# Side chains at the interface with a DUF4286 protein

The target is a DUF4286 domain-containing protein from a Flavobacteriaceae bacterium.

Target sequence: MIIYNITAVVEPSQLNSWQAFTSSFLKGLMKTNFFTAVKYCKIYTPSNEAPSFSIQCTTSSQERLLSFLEEHAQDFDQMVAEAFGDQVLLFKTTLEEIEHLSSS

Starting minibinder: SSSSSDSAALRRVYRLVRNLVRNLAAGLDPEVGEEIMALLEEAEENAESLEEYREQAQPIIDLIIEIQAEN

Structure prediction before any mutation:
Amino acid sequence: MIIYNITAVVEPSQLNSWQAFTSSFLKGLMKTNFFTAVKYCKIYTPSNEAPSFSIQCTTSSQERLLSFLEEHAQDFDQMVAEAFGDQVLLFKTTLEEIEHLSSS
Amino acid sequence: SSSSSDSAALRRVYRLVRNLVRNLAAGLDPEVGEEIMALLEEAEENAESLEEYREQAQPIIDLIIEIQAEN
Repeated sequence: MIIYNITAVVEPSQLNSWQAFTSSFLKGLMKTNFFTAVKYCKIYTPSNEAPSFSIQCTTSSQERLLSFLEEHAQDFDQMVAEAFGDQVLLFKTTLEEIEHLSSS
Repeated sequence: SSSSSDSAALRRVYRLVRNLVRNLAAGLDPEVGEEIMALLEEAEENAESLEEYREQAQPIIDLIIEIQAEN
């Protein structure tokens, strides 16, 4: 499994606007049909100076992710840039899930 | 002289990224975290634009996330 991880750091004054924005942003990611799951997490921070979040998008292969990057990713980046400018910054990291252990 | 809004935007971005990197690196060996913060400071000194800074910061953030994913 491939995880497309989007790390967001948010200017504190934009936090409420960011939280309202993410509802449609996450649904939009799922509606592309490139991801089987989208997980939205807050990253614990020692202070409130840079609220940070992880949006983890799971897909089946690196080829599937590449197609998403070519077809859709710029539109999502533009949505954030138009809404927040430099007050929300996104950083993207591709991860491969090597092992998944769960209690069942 | 440069516009105060341009300087404020650049300082905001530096602050946000520093705090993000510090937060991500908090679970790492302190010596590794210090090396990562030094790389970020070097990017701030070398970058001539916000776009260039984000390009230089991206691999630093990737490195931390990849290290965290391995452990």

Nothing here is measured in a laboratory: every structure and every outcome is a computer prediction.

## Helix 3 and the target's Phe91

The first candidate is Gln58→Ile. In the binder's helix 3, Gln58 lies against target Phe91 and hydrogen-bonds to the backbone of target Lys92. For this replacement, predicted binding is much lower, and no reliable pose emerges. An isoleucine side chain cannot form hydrogen bonds, so losing the link to the target's strand is a likely cause.

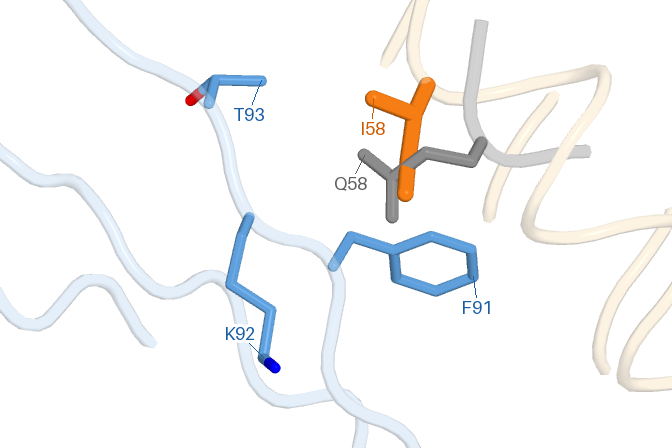
Gln58→Ile near target Phe91, Lys92 and Thr93, with the old side chain gray, the new one orange and target residues blue. Here and below, any dashes link polar atoms that lie close in one sampled model; a bond that most other predictions lack is treated as absent in the text.

Ile61→Asp changes another helix 3 residue that rests on target Phe91. The variant's interface is predicted to bind far worse, and the binder cannot be placed with confidence. A carboxylate is costly to remove from water, and the face of an aromatic ring probably offers it little in return.

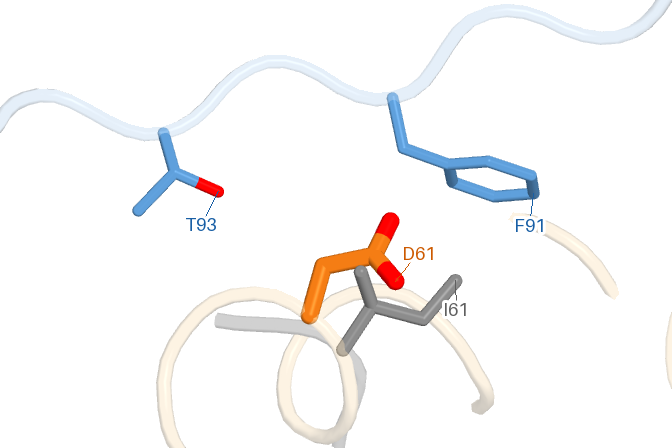
Ile61→Asp laid onto the earlier design's pose, with target Phe91 and Thr93.

## Helix 1 and the target's loops

Binder Ala9, in helix 1, only grazes target Asp86. Carrying Ala9→Gly, the binder is essentially unchanged in predicted binding. Glycine keeps the same faint contact, so the methyl group seems to add little. The starting design remains the running best.

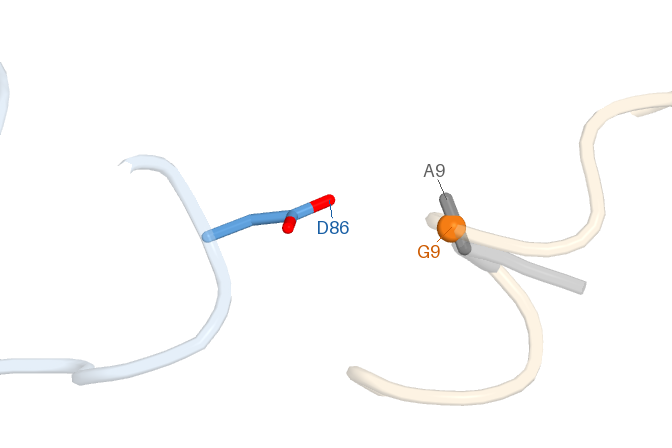
Ala9→Gly beside target Asp86.

Leu16→Ile alters a helix 1 residue that sits against target Val9, Glu11 and Leu89. The prediction suggests poorer binding. The pose shifts: Ile16 keeps target Val9 but otherwise meets Thr45, Glu49, Ala50 and Ser52. Binder Arg12 leaves target Asp86 and Gln87 for Glu11, Pro12 and Glu49, while binder Arg15 loses its salt bridge to Glu11. Isoleucine branches closer to the backbone than leucine, and that shape may not fit the original site.

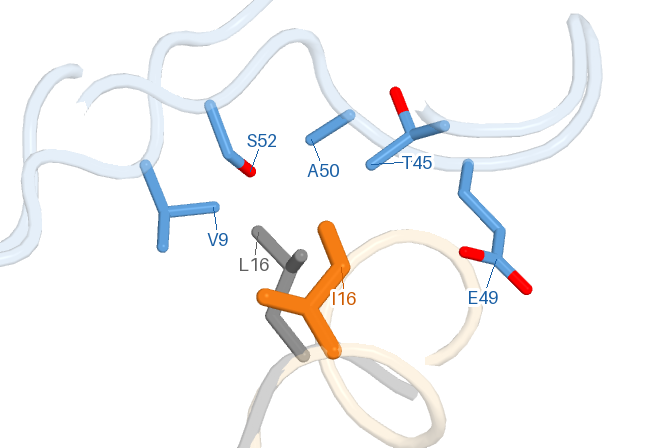
Leu16→Ile with the old binder laid onto the new pose, showing target Val9, Thr45, Glu49, Ala50 and Ser52.

Farther along helix 1, Asn23 leans on Thr45 and Pro46 in a target loop. With Asn23→Tyr, the binder is expected to grip far worse. Tyrosine touches the same residues, and binder Leu50 reaches target Asp86, but binder Arg12, Leu16 and Leu20 lose contact with target Gln87, Leu89 and Thr7, respectively. The bulky ring may be levering the helix away from the target.

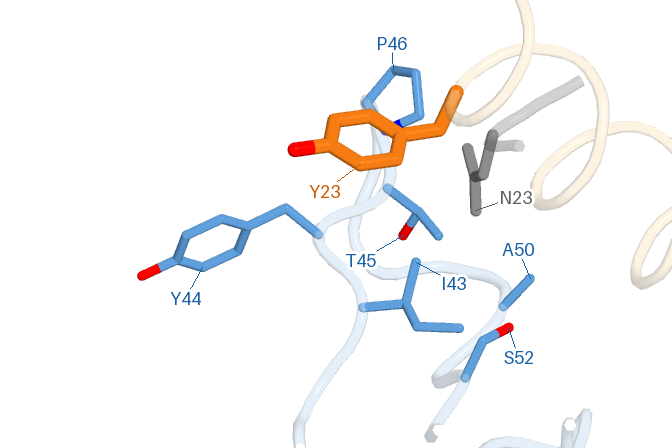
Asn23→Tyr with target Ile43, Tyr44, Thr45, Pro46, Ala50 and Ser52.

## Along the target surface from Asp86 to Leu95

Arg54→Tyr replaces a helix 3 residue that brushes target Leu89, Leu90 and Phe91. The modelled interaction keeps roughly the strength of the running best. Tyrosine settles against target Phe91, while binder Leu16 loses touch with target Glu11. An added aromatic contact is not necessarily a gain, and this one is not kept.

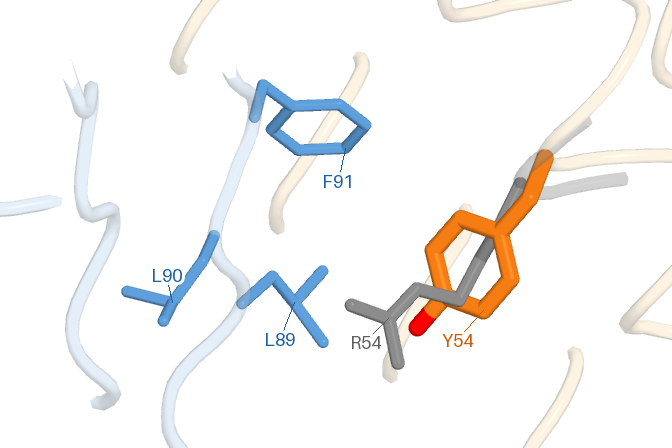
Arg54→Tyr with target Leu89, Leu90 and Phe91.

Binder Arg12, in helix 1, forms a salt bridge with target Asp86 and lies along Gln87. For Arg12→Val, computed binding is much lower, with no dependable pose. Valine has neither the charge nor the reach of arginine, which suggests that pairing with this acidic loop helps position the helix.

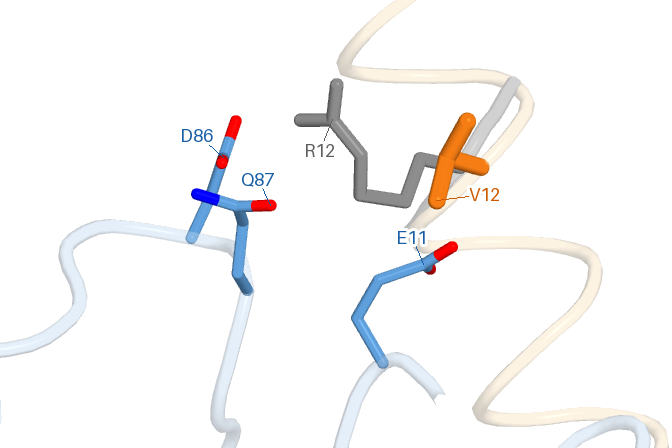
Arg12→Val laid onto the earlier design's pose, with target Glu11, Asp86 and Gln87.

Val17→Leu enlarges a helix 1 residue that touches target Phe91. The interface of this variant is predicted to bind far worse. Leucine still touches Phe91, so the contacts do not explain the drop. One possibility is that there is too little room for the longer side chain.

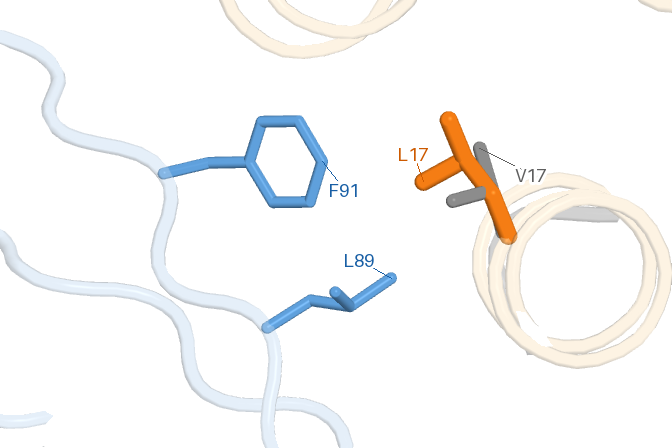
Val17→Leu with target Leu89 and Phe91.

In helix 3, binder Glu66 makes only glancing contact with target Thr93 and Leu95. Carrying Glu66→Leu, the binder is about level with the running best in predicted binding. Leucine just skims target Leu95, apparently too loosely to benefit from being hydrophobic.

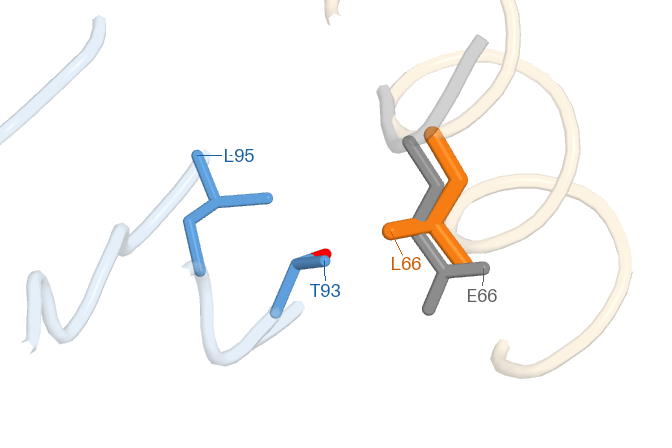
Glu66→Leu with target Thr93 and Leu95.

The next candidate combines Ala9→Phe, Leu24→Ile and Gln58→His. In helix 1, Ala9 grazes target Asp86 and Leu24 rests on target Ile43; in helix 3, Gln58 engages target Phe91 and the Lys92 backbone. The calculation suggests much poorer binding and yields no trustworthy pose. Disturbing Gln58 is a plausible cause, given the earlier isoleucine result, but no single replacement can be blamed. The starting design is still the running best.

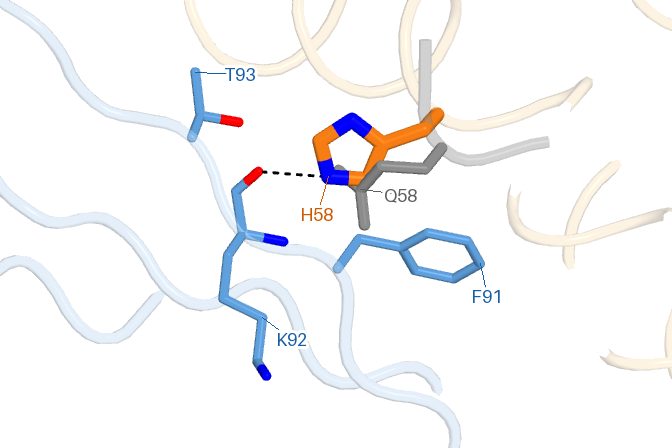
Gln58→His with target Phe91, Lys92 and Thr93.

## Helix 2 and the binding face of helix 1

Binder Glu44 lies in helix 2 and has no lasting contact with the target. With Glu44→Ala, the binder is predicted to grip better. Alanine has no lasting contact either, and binder Leu16 loses touch with target Glu11, so the contacts do not account for the gain. Alanine may stabilize the helix, or removing a negative charge may help near an acidic target. This candidate becomes the running best.

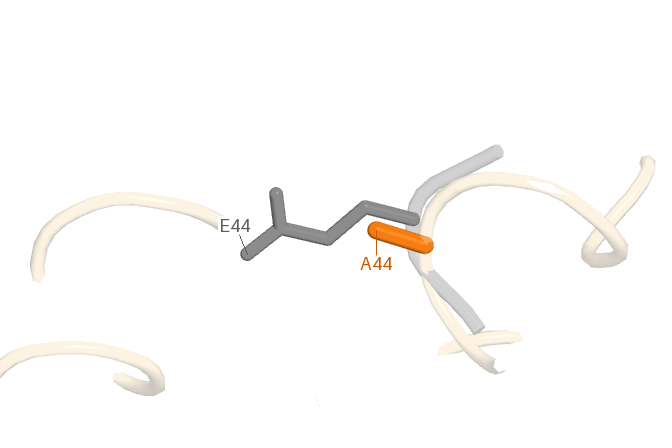
Glu44→Ala, with no target residue close enough to be drawn.

Leu16→Ile is now tried on this background, where binder Leu16 touches target Val9, Gln87 and Leu89. The modelled interaction loses a great deal of strength against the running best, and no convincing pose is found. Seeing a loss on both backgrounds supports the inference that shape matters here as well as hydrophobicity.

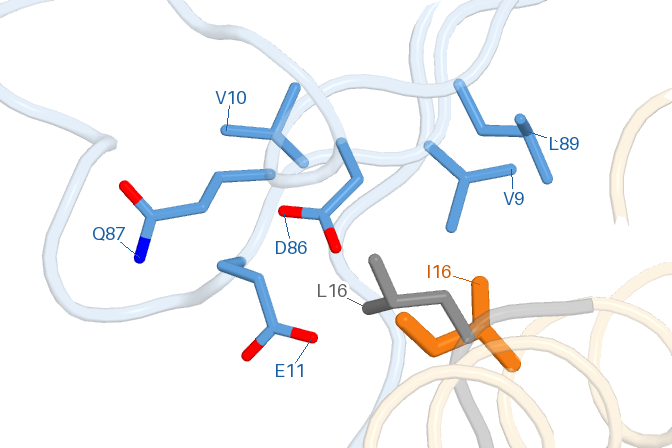
Leu16→Ile with target Val9, Val10, Glu11, Asp86, Gln87 and Leu89.

One turn earlier in helix 1, Val13 nestles against target Asp86 and Leu89. For Val13→Asn, predicted binding is lower. Asparagine retains only Leu89, and binder Asn23 loses contact with target Pro46. A polar amide is probably a poorer partner than valine for the target's leucine.

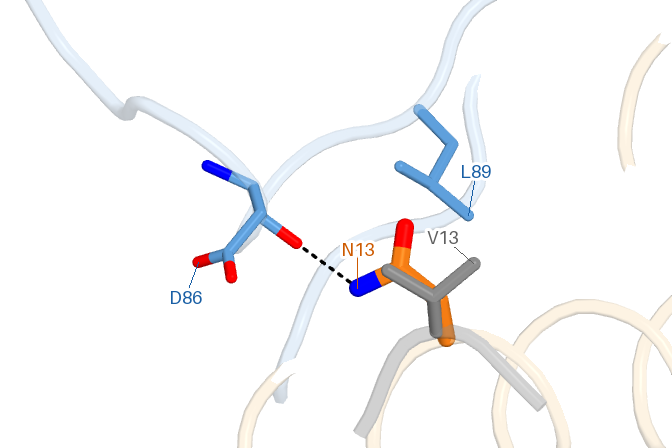
Val13→Asn with target Asp86 and Leu89.

## Helices 3 and 1 across the target's strands

Ile65→Val shortens a helix 3 residue lying on target Thr93 and Leu95. The variant's interface is expected to bind much as before. Valine preserves both contacts, although binder Asn19 loses a hydrogen bond to target Glu49. The extra carbon seems dispensable, but the replacement is not carried forward.

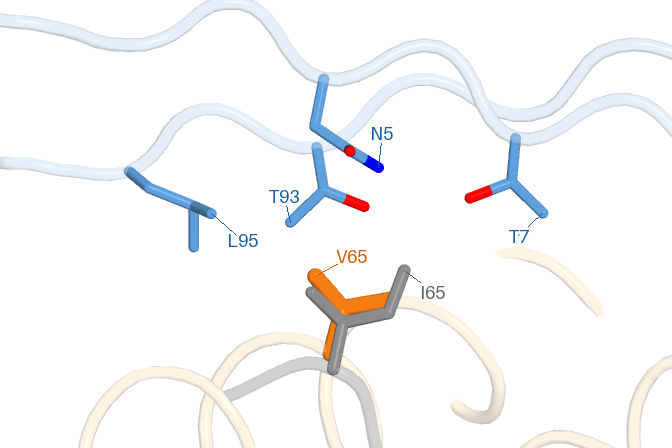
Ile65→Val with target Asn5, Thr7, Thr93 and Leu95.

Ile61→Val makes the same trim where helix 3 meets target Phe91. Carrying it, the binder is essentially unchanged in computed binding, and the running best stays as it is. Valine still reaches the ring. Set beside the aspartate result, this suggests that nonpolar character matters more here than exact size.

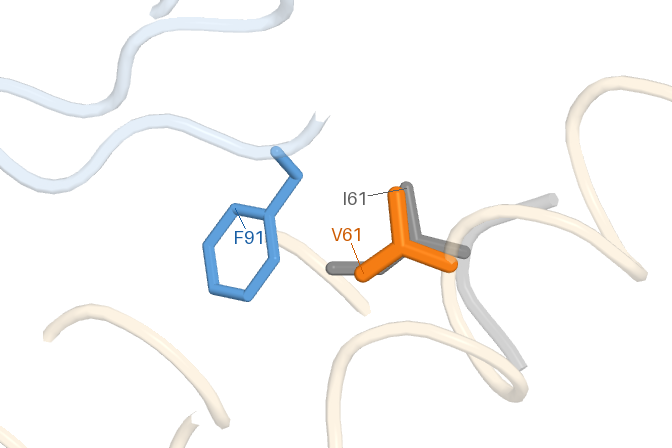
Ile61→Val beside target Phe91.

Another candidate joins Arg54→Lys, Ile61→Val and Glu66→Gln, all in helix 3. Arg54 brushes target Leu89, Leu90 and Phe91, Ile61 rests on Phe91, and Glu66 skims Leu95. The prediction suggests better binding. Lys54 remains peripheral, Val61 keeps target Phe91, Gln66 now lies against target Thr93, and binder Leu16 regains target Glu11. Ile61→Val alone made little difference, so the gain probably involves the other replacements or the combination, though none can be singled out. All three enter the running best.

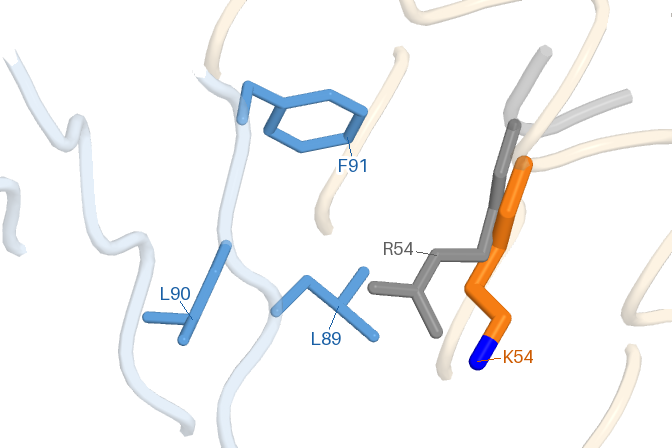
Arg54→Lys with target Leu89, Leu90 and Phe91.

Leu16→Glu puts an acid in helix 1, where leucine contacts target Val9, Glu11 and Leu89. With it, the binder is predicted to grip far worse. Glu16 touches target Ala50 and sits close to the like charge of Glu11. Binder Arg12 takes over the Glu11 salt bridge from Arg15, binder Val13 loses target Asp86, and binder Asn19 loses its hydrogen bond to target Glu49. Repulsion and the loss of leucine's hydrophobic fit probably both contribute.

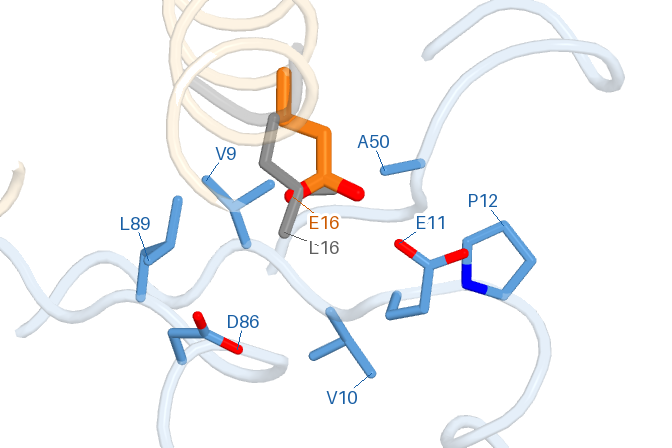
Leu16→Glu with target Val9, Val10, Glu11, Pro12, Ala50, Asp86 and Leu89.

Binder Asp62, in helix 3, lies against target Thr93 and hydrogen-bonds to it. The modelled interaction of the Asp62→Leu variant loses strength against the running best. Leucine contacts target Phe91 instead. Binder Ile65 gains target Thr7 and Phe91, and binder Asn19 touches target Glu49, but binder Leu20 loses Thr7 and binder Gln58 loses both Phe91 and its bond to the Lys92 backbone. The new packing apparently cannot make up for the missing hydrogen bonds.

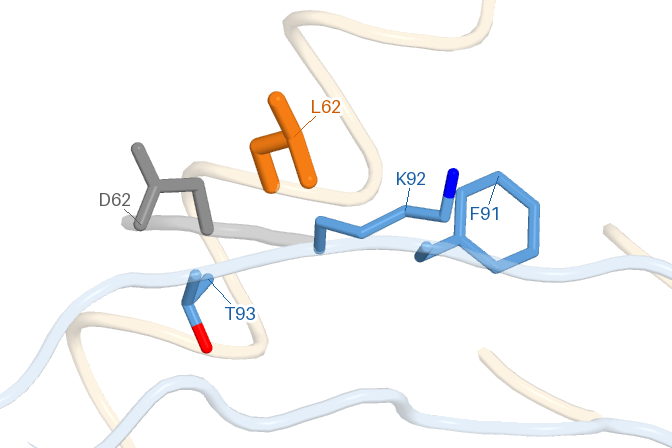
Asp62→Leu with target Phe91, Lys92 and Thr93.

Asp62→Ser places a small hydroxyl side chain at the same site, facing target Thr93. For this replacement, predicted binding is higher. Serine keeps the contact and hydrogen bond with Thr93 and adds a hydrogen bond to the backbone of target Lys92. Unlike leucine, it can form such bonds, and unlike aspartate it can donate one, which likely suits the strand. It is carried forward.

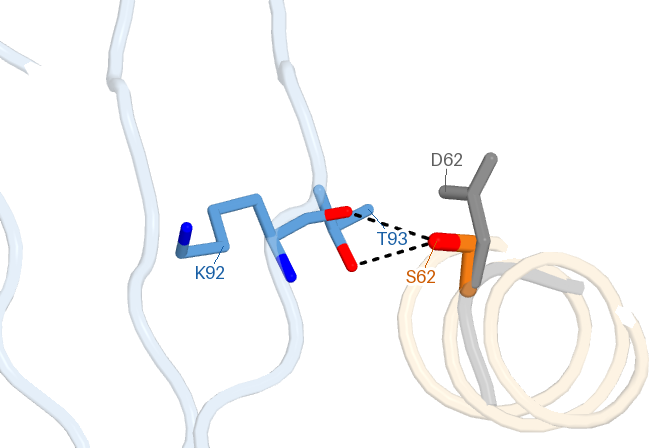
Asp62→Ser with target Lys92 and Thr93.

## What the target asks of a binder

The best design overall carries Glu44→Ala, Arg54→Lys, Ile61→Val, Asp62→Ser and Glu66→Gln. It is predicted to bind far better than the starting design, and its interface is modelled with confidence.

Final sequence: SSSSSDSAALRRVYRLVRNLVRNLAAGLDPEVGEEIMALLEEAAENAESLEEYKEQAQPIVSLIIQIQAEN

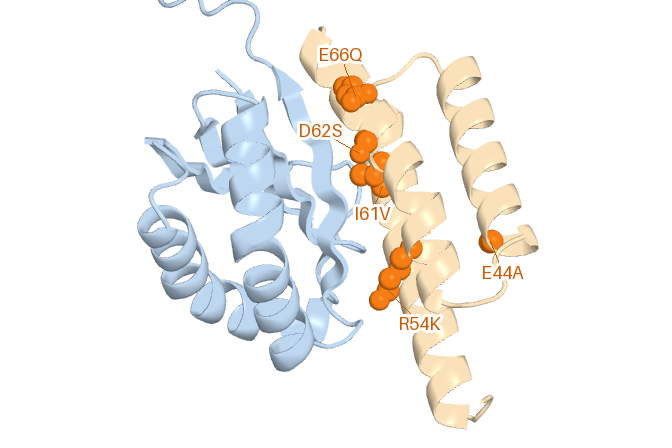
The whole final complex, with the target pale blue, the binder pale orange and side chains that differ from the start shown as orange spheres.

The predictions favor closely fitting nonpolar side chains over target Val9, Leu89 and Phe91. On the binder, that means valine at 13 and 17, leucine at 16, and isoleucine or valine at 61. Binder Leu20 also covers target Thr7, Val9 and Phe91, though it was never varied. Toward target Thr93 and Leu95, position 65 accepts either isoleucine or valine.

Around this patch, the predictions favor polar partners. Binder Arg12 pairs with target Asp86, and the untested Arg15 with target Glu11. Binder Gln58 and Ser62 hydrogen-bond to the target's Lys92 backbone, with Ser62 also engaging Thr93. Binder Asn23 fits the loop at target Thr45 and Pro46, and in the final design bonds to the Ser47 backbone. Binder positions 9, 54 and 66 tolerate the single replacements tried, and alanine is preferred to glutamate at 44, away from the interface.

The predictions argue against acids at binder positions 16 and 61, asparagine at 13, isoleucine at 16, and extra bulk at 17 or 23. They also disfavor trading the salt bridge at 12, or the hydrogen bonds at 58 and 62, for hydrophobic side chains.